# Mutating a nanobody against ribosomal protein uL22

The target was uL22, a protein of the large ribosomal subunit, from Desulfatibacillum aliphaticivorans.

Target sequence: MQVKATAKYMRVSPQKVRKVADAVKGKPVEAGLNVLQFMPQKSAAMIAKVIRSAVANAEVGGVDVDDLVIKGVIADQGPTLKRFRARAQGRGARILKRTSHITVVLEQ

The binder was a nanobody (VHH) of 115 residues, with this starting sequence: QLQLVESGGGLVQAGGSMRLSCAASRNTARAIMGWHRQAPGKQRELVAKIEGDDTDYADSVKGRFTISRDNTKNTVYLQMNSLKVEDTAVYYCAAEYPLLGLKYWGQGTQVTVSS

Structure prediction before any mutation:
Amino acid sequence: MQVKATAKYMRVSPQKVRKVADAVKGKPVEAGLNVLQFMPQKSAAMIAKVIRSAVANAEVGGVDVDDLVIKGVIADQGPTLKRFRARAQGRGARILKRTSHITVVLEQ
Amino acid sequence: QLQLVESGGGLVQAGGSMRLSCAASRNTARAIMGWHRQAPGKQRELVAKIEGDDTDYADSVKGRFTISRDNTKNTVYLQMNSLKVEDTAVYYCAAEYPLLGLKYWGQGTQVTVSS
Repeated sequence: MQVKATAKYMRVSPQKVRKVADAVKGKPVEAGLNVLQFMPQKSAAMIAKVIRSAVANAEVGGVDVDDLVIKGVIADQGPTLKRFRARAQGRGARILKRTSHITVVLEQ
Repeated sequence: QLQLVESGGGLVQAGGSMRLSCAASRNTARAIMGWHRQAPGKQRELVAKIEGDDTDYADSVKGRFTISRDNTKNTVYLQMNSLKVEDTAVYYCAAEYPLLGLKYWGQGTQVTVSS
């Protein structure tokens, strides 16, 4: 049985998400969350939040949360945000910010 | 989802004893199990909790209340001795998995201590 959750429009690039995802793929959920809590990357906290959402979905569906394993963490490219940042002399610069849609798949 | 059912509440005279039970619908050995209470007009407060073999108590109940659990029965107990009128409250069982971000509550059992 698989349960999943998706967080859209996360302000982190898909590449950064995938690097952290590799550290937790295949682990029991609590083991994966332990790994993530000591990682300094912003994406680790984001992935941990999506994992907890997937656990909540599993609990609603009656699954024993102690048996859950992280089957995968999928990063899809979201919209690239274009930011305009003012400089001291009144000129602006365009800044590109990538986003991701993060999907966590849990399996019993 | 995990269900918690409290039992054992009722009316008791001050100085008396009572044992509350909380039956869980599945294994909770890795959860932090606890008892909270809410007196009329007050906020819900932690009374006792147990994580593994480690127990912790509110100052107001230390020496009088004992939390324990039987993981083979998925049941947590609160033994309440030397009861006082101020112990009157609805007592709630809670199960918590902090790392998973999950917390579950029972529906509560009334404890009334009369003088």

The site on the target was mostly helical. It combined the hydrophobic residues Leu33, Val55 and Val65 with the acidic Glu30, Glu59, Asp64 and Asp66 and the basic Arg52. The nanobody met it with its N terminus and two of its binding loops, CDR1 and CDR3. Numbering runs sequentially along each chain and follows no antibody scheme.

All structures and binding changes described here were predicted by computation, not observed in experiments. Each trial mutated the best design so far, called the reference, and was compared with it.

Trial 1. L100K placed lysine in CDR3, where Leu100 had rested against target Glu30 and Val65. In summary, the prediction was a setback, and the starting design remained the reference. The variant could not be placed reliably on the target, so its contacts were unknown. A charge was probably a poor substitute for hydrocarbon beside the target valine, even with a glutamate nearby.

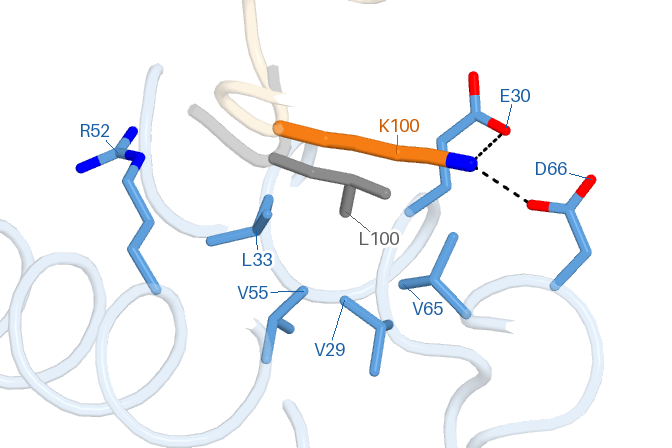
L100K is shown near target Glu30, Leu33, Val55 and Val65, with the old side chain gray, the new one orange and target residues blue. Only one of the repeated predictions is pictured each time, with dashes for its possible hydrogen bonds; some don't hold up in repeat predictions, and the text doesn't count them.

Trial 2. R26E/L102V changed CDR1 Arg26, which formed salt bridges with target Glu59 and Asp64, and CDR3 Leu102, which lay against target Val55 and Val65. The computed effect on binding was unfavorable, and the pair was dropped. No dependable structure emerged. Charge repulsion or a shorter hydrophobic reach could each have been responsible.

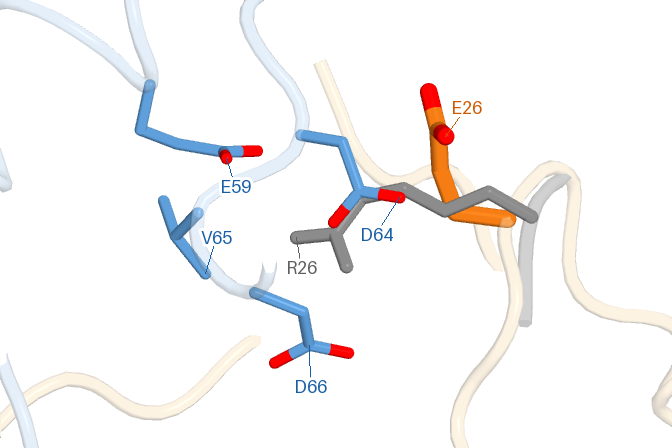
R26E is overlaid on the reference pose beside target Glu59, Asp64, Val65 and Asp66.

Trial 3. R26Q/Y104V replaced the same arginine along with CDR3 Tyr104, which leaned on target Glu59 and hydrogen-bonded to it. After these mutations, predicted affinity was about level with the reference, which was retained. The binding geometry was uncertain, leaving no contacts to explain this tolerance. Neither original side chain appeared indispensable at this stage, although opposing effects might have cancelled.

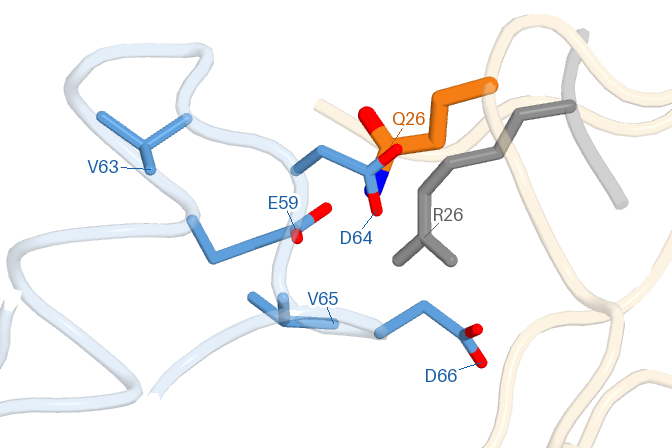
R26Q is shown with target Glu59, Val63, Asp64, Val65 and Asp66.

Trial 4. L102K put lysine where Leu102 had touched target Val55 and Val65. What it did to modelled binding was reduce it, and leucine was kept. The new contacts could not be assigned. A likely cost was stripping water from a charged amine beside two valines that offered no hydrogen bonds from their side chains in return.

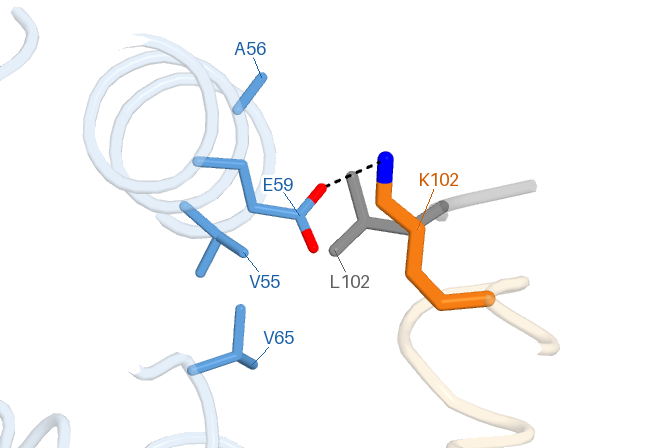
L102K is shown with target Val55, Ala56, Glu59 and Val65.

Trial 5. Y97L/L102I replaced CDR3 Tyr97, which only grazed target Glu30 and Asp66, and exchanged Leu102, on the target's two valines, for its isomer. The pair was expected to leave binding much as it was, and was not adopted. Although the complex was poorly defined, the result suggested that the tyrosine contributed little here and that isoleucine could supply similar hydrophobic bulk.

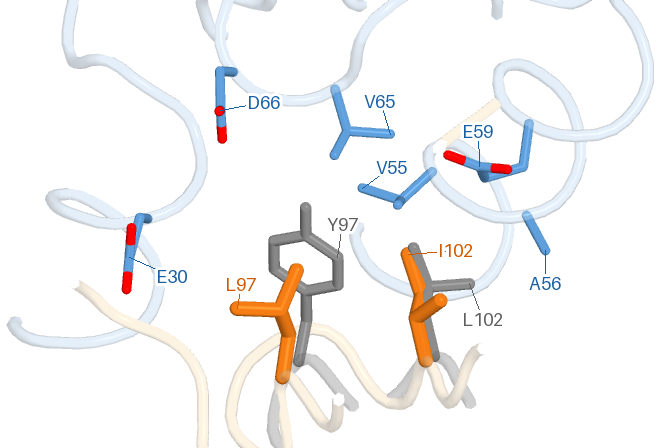
Y97L/L102I is shown with target Glu30, Val55, Glu59, Val65 and Asp66.

Trial 6. L99Y altered CDR3 Leu99, whose side chain met target Leu33 while its backbone hydrogen-bonded to target Arg52. The prediction amounted to a setback, so the reference stood. No trustworthy arrangement of the two proteins was obtained. The larger, rigid ring may have fitted this surface less comfortably than leucine.

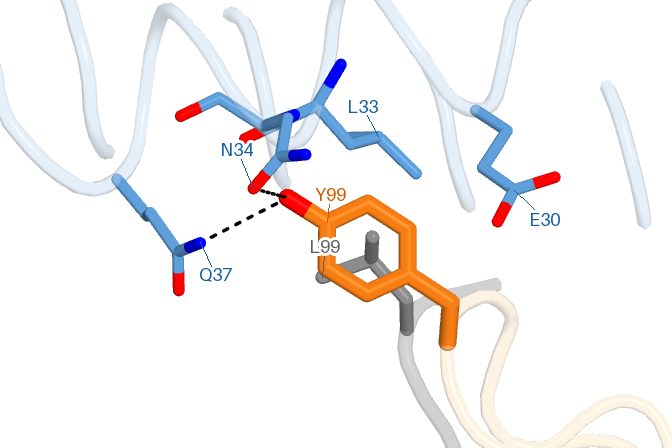
L99Y is shown with target Glu30, Leu33, Asn34 and Gln37.

Trial 7. Y97A/L100I trimmed Tyr97, lightly touching target Glu30 and Asp66, and moved the branch point of Leu100, next to target Glu30 and Val65. The predicted effect was unfavorable, and both mutations were discarded. The variant's position on the target remained unclear. Either lost bulk at position 97 or altered shape at position 100 could have mattered.

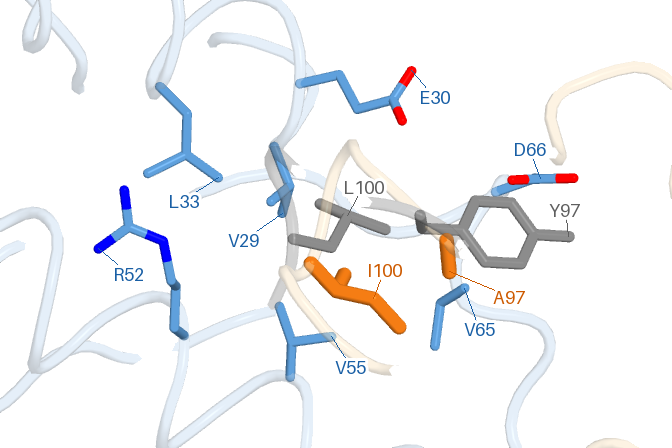
Y97A/L100I is overlaid on the reference pose near target Glu30, Leu33, Val65 and Asp66.

Trial 8. R26F/L100E exchanged the arginine that paired with target Glu59 and Asp64 for an aromatic residue, and the leucine on target Glu30 and Val65 for an acid. Afterward the binder showed a computed loss of affinity, and the reference was unchanged. There was no reliable pose to inspect. Repulsion between binder Glu100 and target Glu30 was plausible, but could not be separated from the effect of R26F.

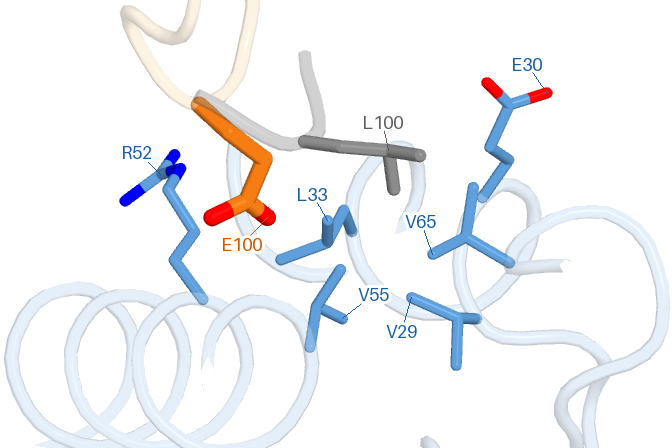
L100E is overlaid on the reference pose near target Glu30, Leu33, Val55 and Val65.

Trial 9. Y104W enlarged the aromatic residue that lay against target Glu59 and hydrogen-bonded to it. What this did to predicted binding was improve it greatly, and the variant became the reference. Trp104 kept both interactions. Elsewhere, binder Tyr97 settled against target Val65 and Asp66 and hydrogen-bonded to the latter, while binder Gln1 left target Glu59. The broader indole ring probably covered the glutamate side chain better and may have helped seat the rest of CDR3.

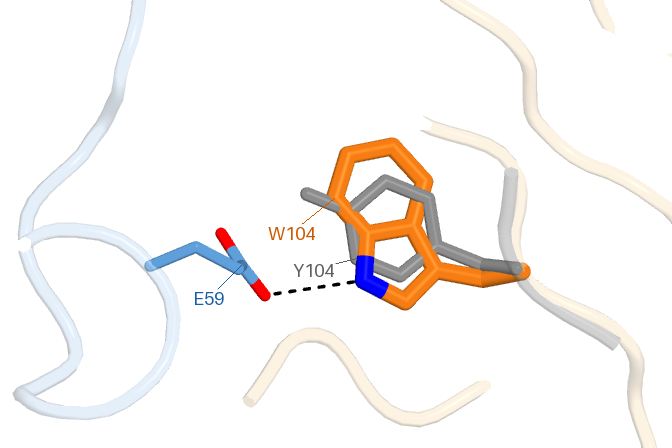
Y104W is shown with target Glu59.

Trial 10. D54V/Y97R changed CDR2 Asp54, which had no persistent contact with the target, and Tyr97, now on target Val65 and Asp66. The pair was expected to improve binding, and both mutations joined Y104W in the reference. Arg97 formed salt bridges with target Glu30 and Asp66, whereas Val54 still made no lasting contact. Binder Gln1 returned to target Glu59, but binder Arg26 lost its bridge to target Asp64, and binder Leu100 lost a contact with target Val55. Charge pairing by Arg97 was the likeliest explanation, although neither mutation was tested alone.

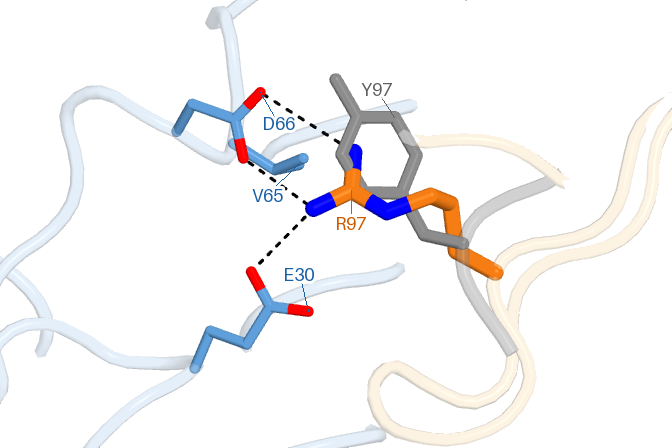
Y97R is shown with target Glu30, Val65 and Asp66.

Trial 11. L99H/L100W introduced rings in place of Leu99, then touching target Leu33 and Asn34, and Leu100, touching target Glu30 and Val65. The computed result was a setback, and both leucines stayed. His99 gained a hydrogen bond to target Asn34 and Trp100 additionally reached target Val55, but binder Arg97 lost its bridge to target Glu30. The added bulk may have disturbed interactions worth more than those it created.

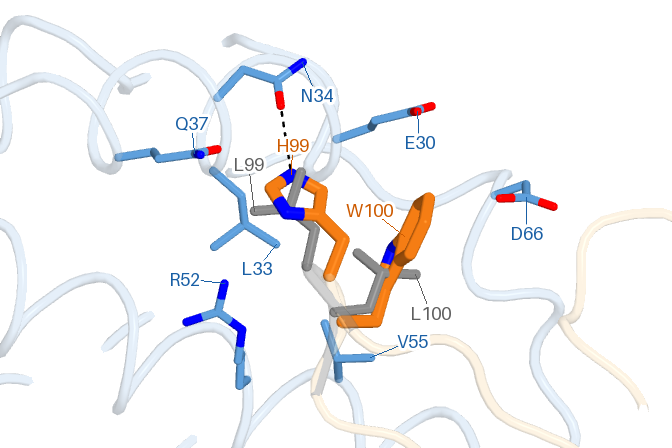
L99H/L100W is shown with target Glu30, Leu33, Asn34 and Val55.

Trial 12. L102P substituted proline for a leucine that by now contacted target Val55, Ala56, Glu59 and Val65. Its predicted effect was strongly unfavorable, and it was rejected. The variant had no well-defined placement. Proline has a shorter reach and restricts the backbone, so it probably sacrificed hydrophobic contact and may also have distorted CDR3.

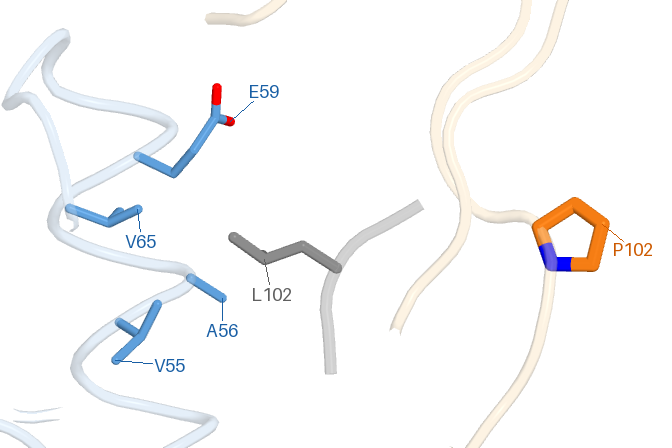
L102P is overlaid on the reference pose beside target Val55, Ala56, Glu59 and Val65.

Trial 13. R97K/W104H replaced the arginine bridging target Glu30 and Asp66 and the tryptophan on target Glu59. After the exchange, modelled affinity fell below that of the reference, which was kept. Lys97 bridged only target Asp66, while His104 preserved both the packing and the hydrogen bond with a smaller ring. Among other shifts, binder Arg30 lost a salt bridge to target Asp66. Weaker charge pairing, less aromatic surface or both could have accounted for the decline.

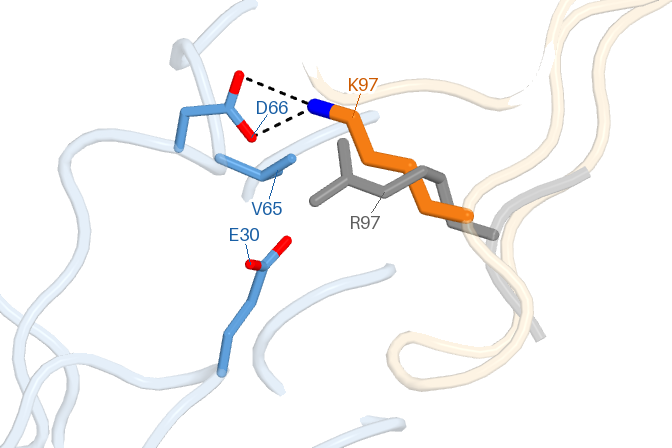
R97K is shown with target Glu30, Val65 and Asp66.

Trial 14. R26Y/L100D changed Arg26, which now simply rested on target Asp64, and Leu100, beside target Glu30 and Val65. What the pair did to predicted binding was reduce it sharply, and it was set aside. No contacts could be read with confidence. As in trial 8, an acid at position 100 probably lost hydrophobic packing and repelled target Glu30, although the mutation at position 26 again clouded the attribution.

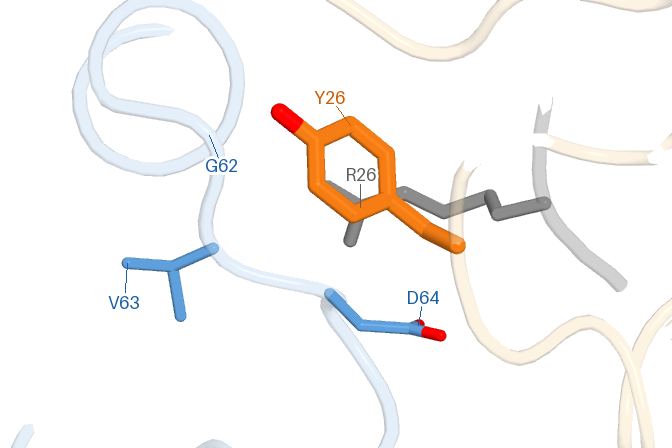
R26Y is shown with target Gly62, Val63 and Asp64.

Trial 15. R97K alone exchanged the arginine paired with target Glu30 and Asp66 for another basic residue. It was expected to leave binding essentially unchanged, and arginine was retained. Lys97 made both salt bridges, and among several nearby adjustments binder Arg26 regained its bridge to target Asp64. Either positive side chain therefore seemed adequate. This pointed to W104H, alone or in combination with the lysine, as the source of the loss in trial 13.

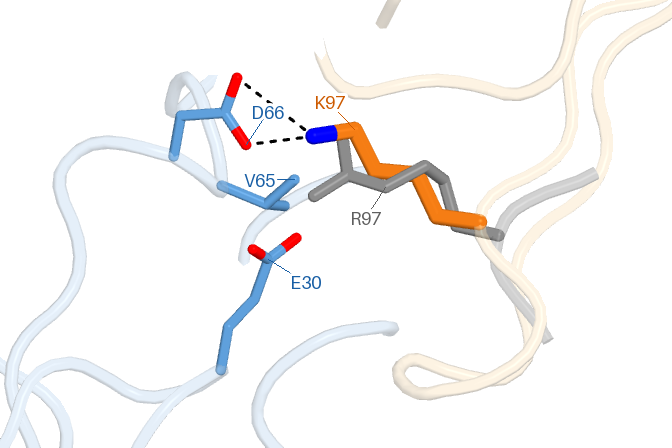
The single mutation R97K is shown beside target Glu30, Val65 and Asp66.

Trial 16. G101Q/W104K added a side chain to CDR3 Gly101, which just brushed target Arg52, and replaced the tryptophan on target Glu59. In sum, the prediction was a setback, and neither mutation was kept. Gln101 lay against target Arg52, but Lys104 found no stable partner despite the opposite charge of target Glu59. Binder Gln1, Arg30 and Leu102 also lost interactions with target Glu59, Glu30 and Val65, respectively. Removing the ring probably loosened the interface, though losing the flexible glycine may have contributed.

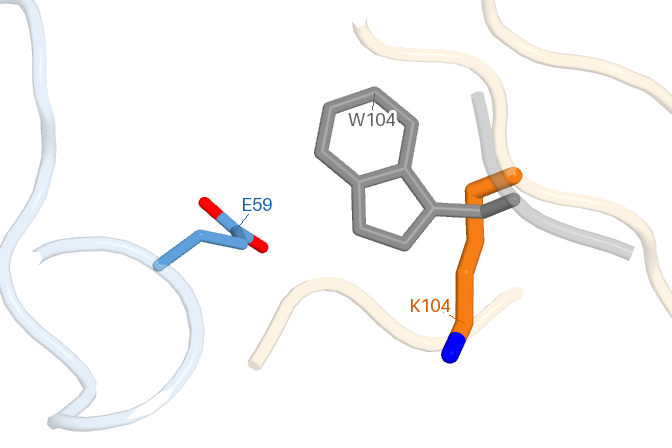
W104K is shown with target Glu59.

Trial 17. L100W/L102F put aromatic residues at Leu100, on target Glu30 and Val65, and Leu102, on target Val55, Ala56, Glu59 and Val65. The pair was expected to weaken binding greatly and was discarded. Trp100 spread onto target Val29, Leu33 and Val55, but Phe102 lacked the contact with target Val65. Among other losses, the bridge from binder Arg97 to target Glu30 disappeared, as it had with Trp100 in trial 11. The large rings may have crowded the loop out of its preferred fit.

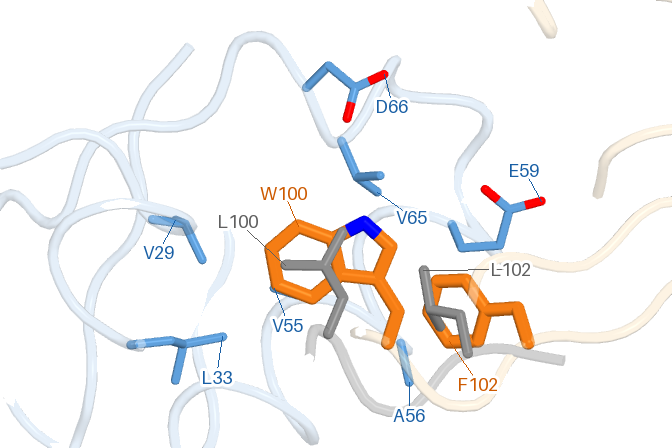
L100W/L102F is shown with target Val29, Leu33, Val55, Glu59 and Val65.

Trial 18. L99Y/L102I changed Leu99, against target Leu33 and Asn34, and Leu102, against target Val55, Ala56, Glu59 and Val65. After these mutations, the binder showed a large predicted loss of affinity, and the reference stood. Tyr99 made extensive contacts, including hydrogen bonds to target Asn34 and Gln37 and to the target backbone, whereas Ile102 touched only target Val55. The new bonds may not have repaid the cost of displacing water and losing hydrophobic packing. Tyrosine had already been unfavorable alone and isoleucine tolerated in trial 5, but their shares in this later design were unresolved.

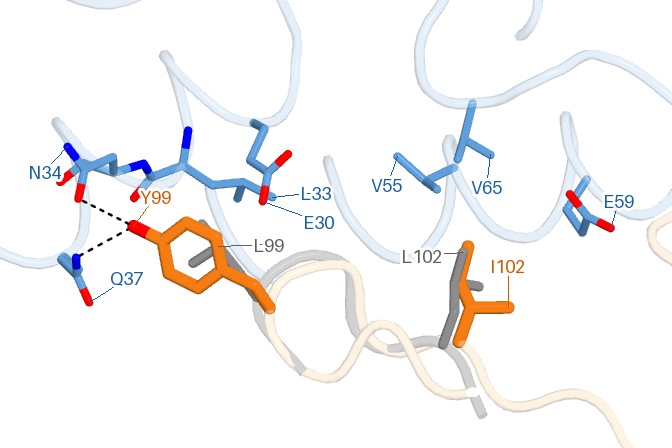
L99Y/L102I is shown with target Leu33, Asn34, Gln37, Val55 and Val65.

Trial 19. L99E placed an acid where Leu99 had met target Leu33 and Asn34. What it did to computed binding was reduce it severely, so leucine remained. Glu99 kept the backbone hydrogen bond to target Arg52 but sat against the like-charged target Glu30, with which binder Leu100 lost contact. Repulsion, together with lost packing on target Leu33, was the likely cause.

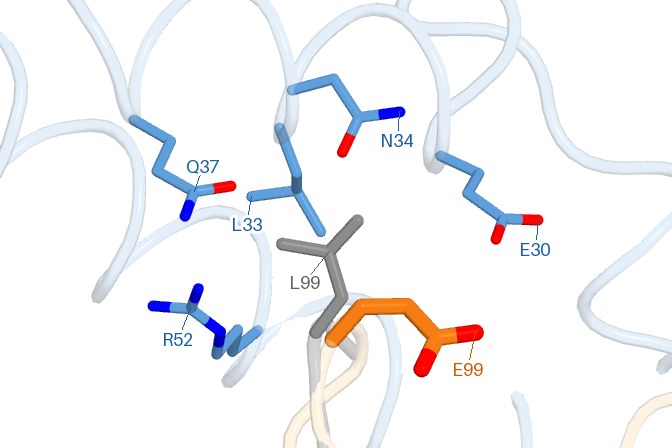
L99E is shown with target Glu30, Leu33, Asn34, Gln37 and Arg52.

The best design overall came from trial 10 and carried D54V/Y97R/Y104W. It was predicted to bind far better than the starting nanobody, and its interface was modelled with confidence.

Final sequence: QLQLVESGGGLVQAGGSMRLSCAASRNTARAIMGWHRQAPGKQRELVAKIEGDVTDYADSVKGRFTISRDNTKNTVYLQMNSLKVEDTAVYYCAAERPLLGLKWWGQGTQVTVSS

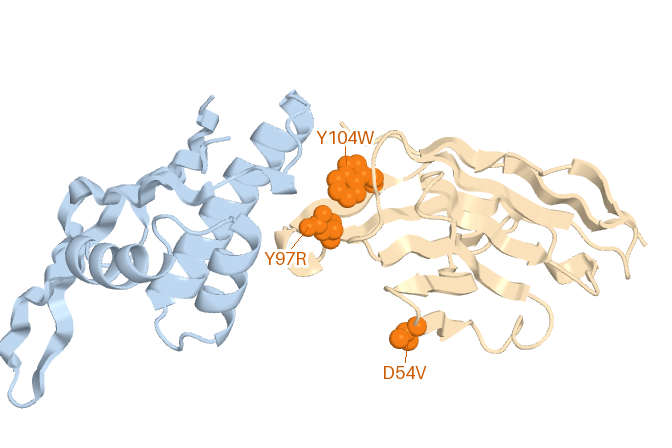
The whole final complex is shown with the target pale blue, the binder pale orange and the side chains changed by D54V/Y97R/Y104W as orange spheres.

Against this target, the predictions favored an interface carried by CDR3, with a hydrophobic center of moderate size. Binder Leu99 covered target Leu33 and Asn34 while its backbone bonded to target Arg52. Binder Leu100 met target Glu30 and Val65, and binder Leu102 lay across target Val55, Ala56, Glu59 and Val65. No variant that replaced any of these leucines improved predicted binding.

Around that center, the predictions favored tryptophan at position 104, to lie against target Glu59 and hydrogen-bond to it. They also favored arginine or lysine at position 97, paired with target Glu30 and Asp66, although that gain was never separated from D54V. Binder Arg30 engaged the same two acids and the N terminus added contacts with target Glu59, while the salt bridges of binder Arg26 seemed dispensable.

The predictions argued against glutamate or tyrosine at position 99, lysine at 100 or 102, and proline at 102. Paired mutations also cautioned, less conclusively, against acids at 100, large rings at 100 and 102, and exchanging Trp104 for histidine or lysine. Additional contacts did not by themselves improve predicted binding, which was best when close hydrophobic packing and the surrounding charge pairs were preserved together.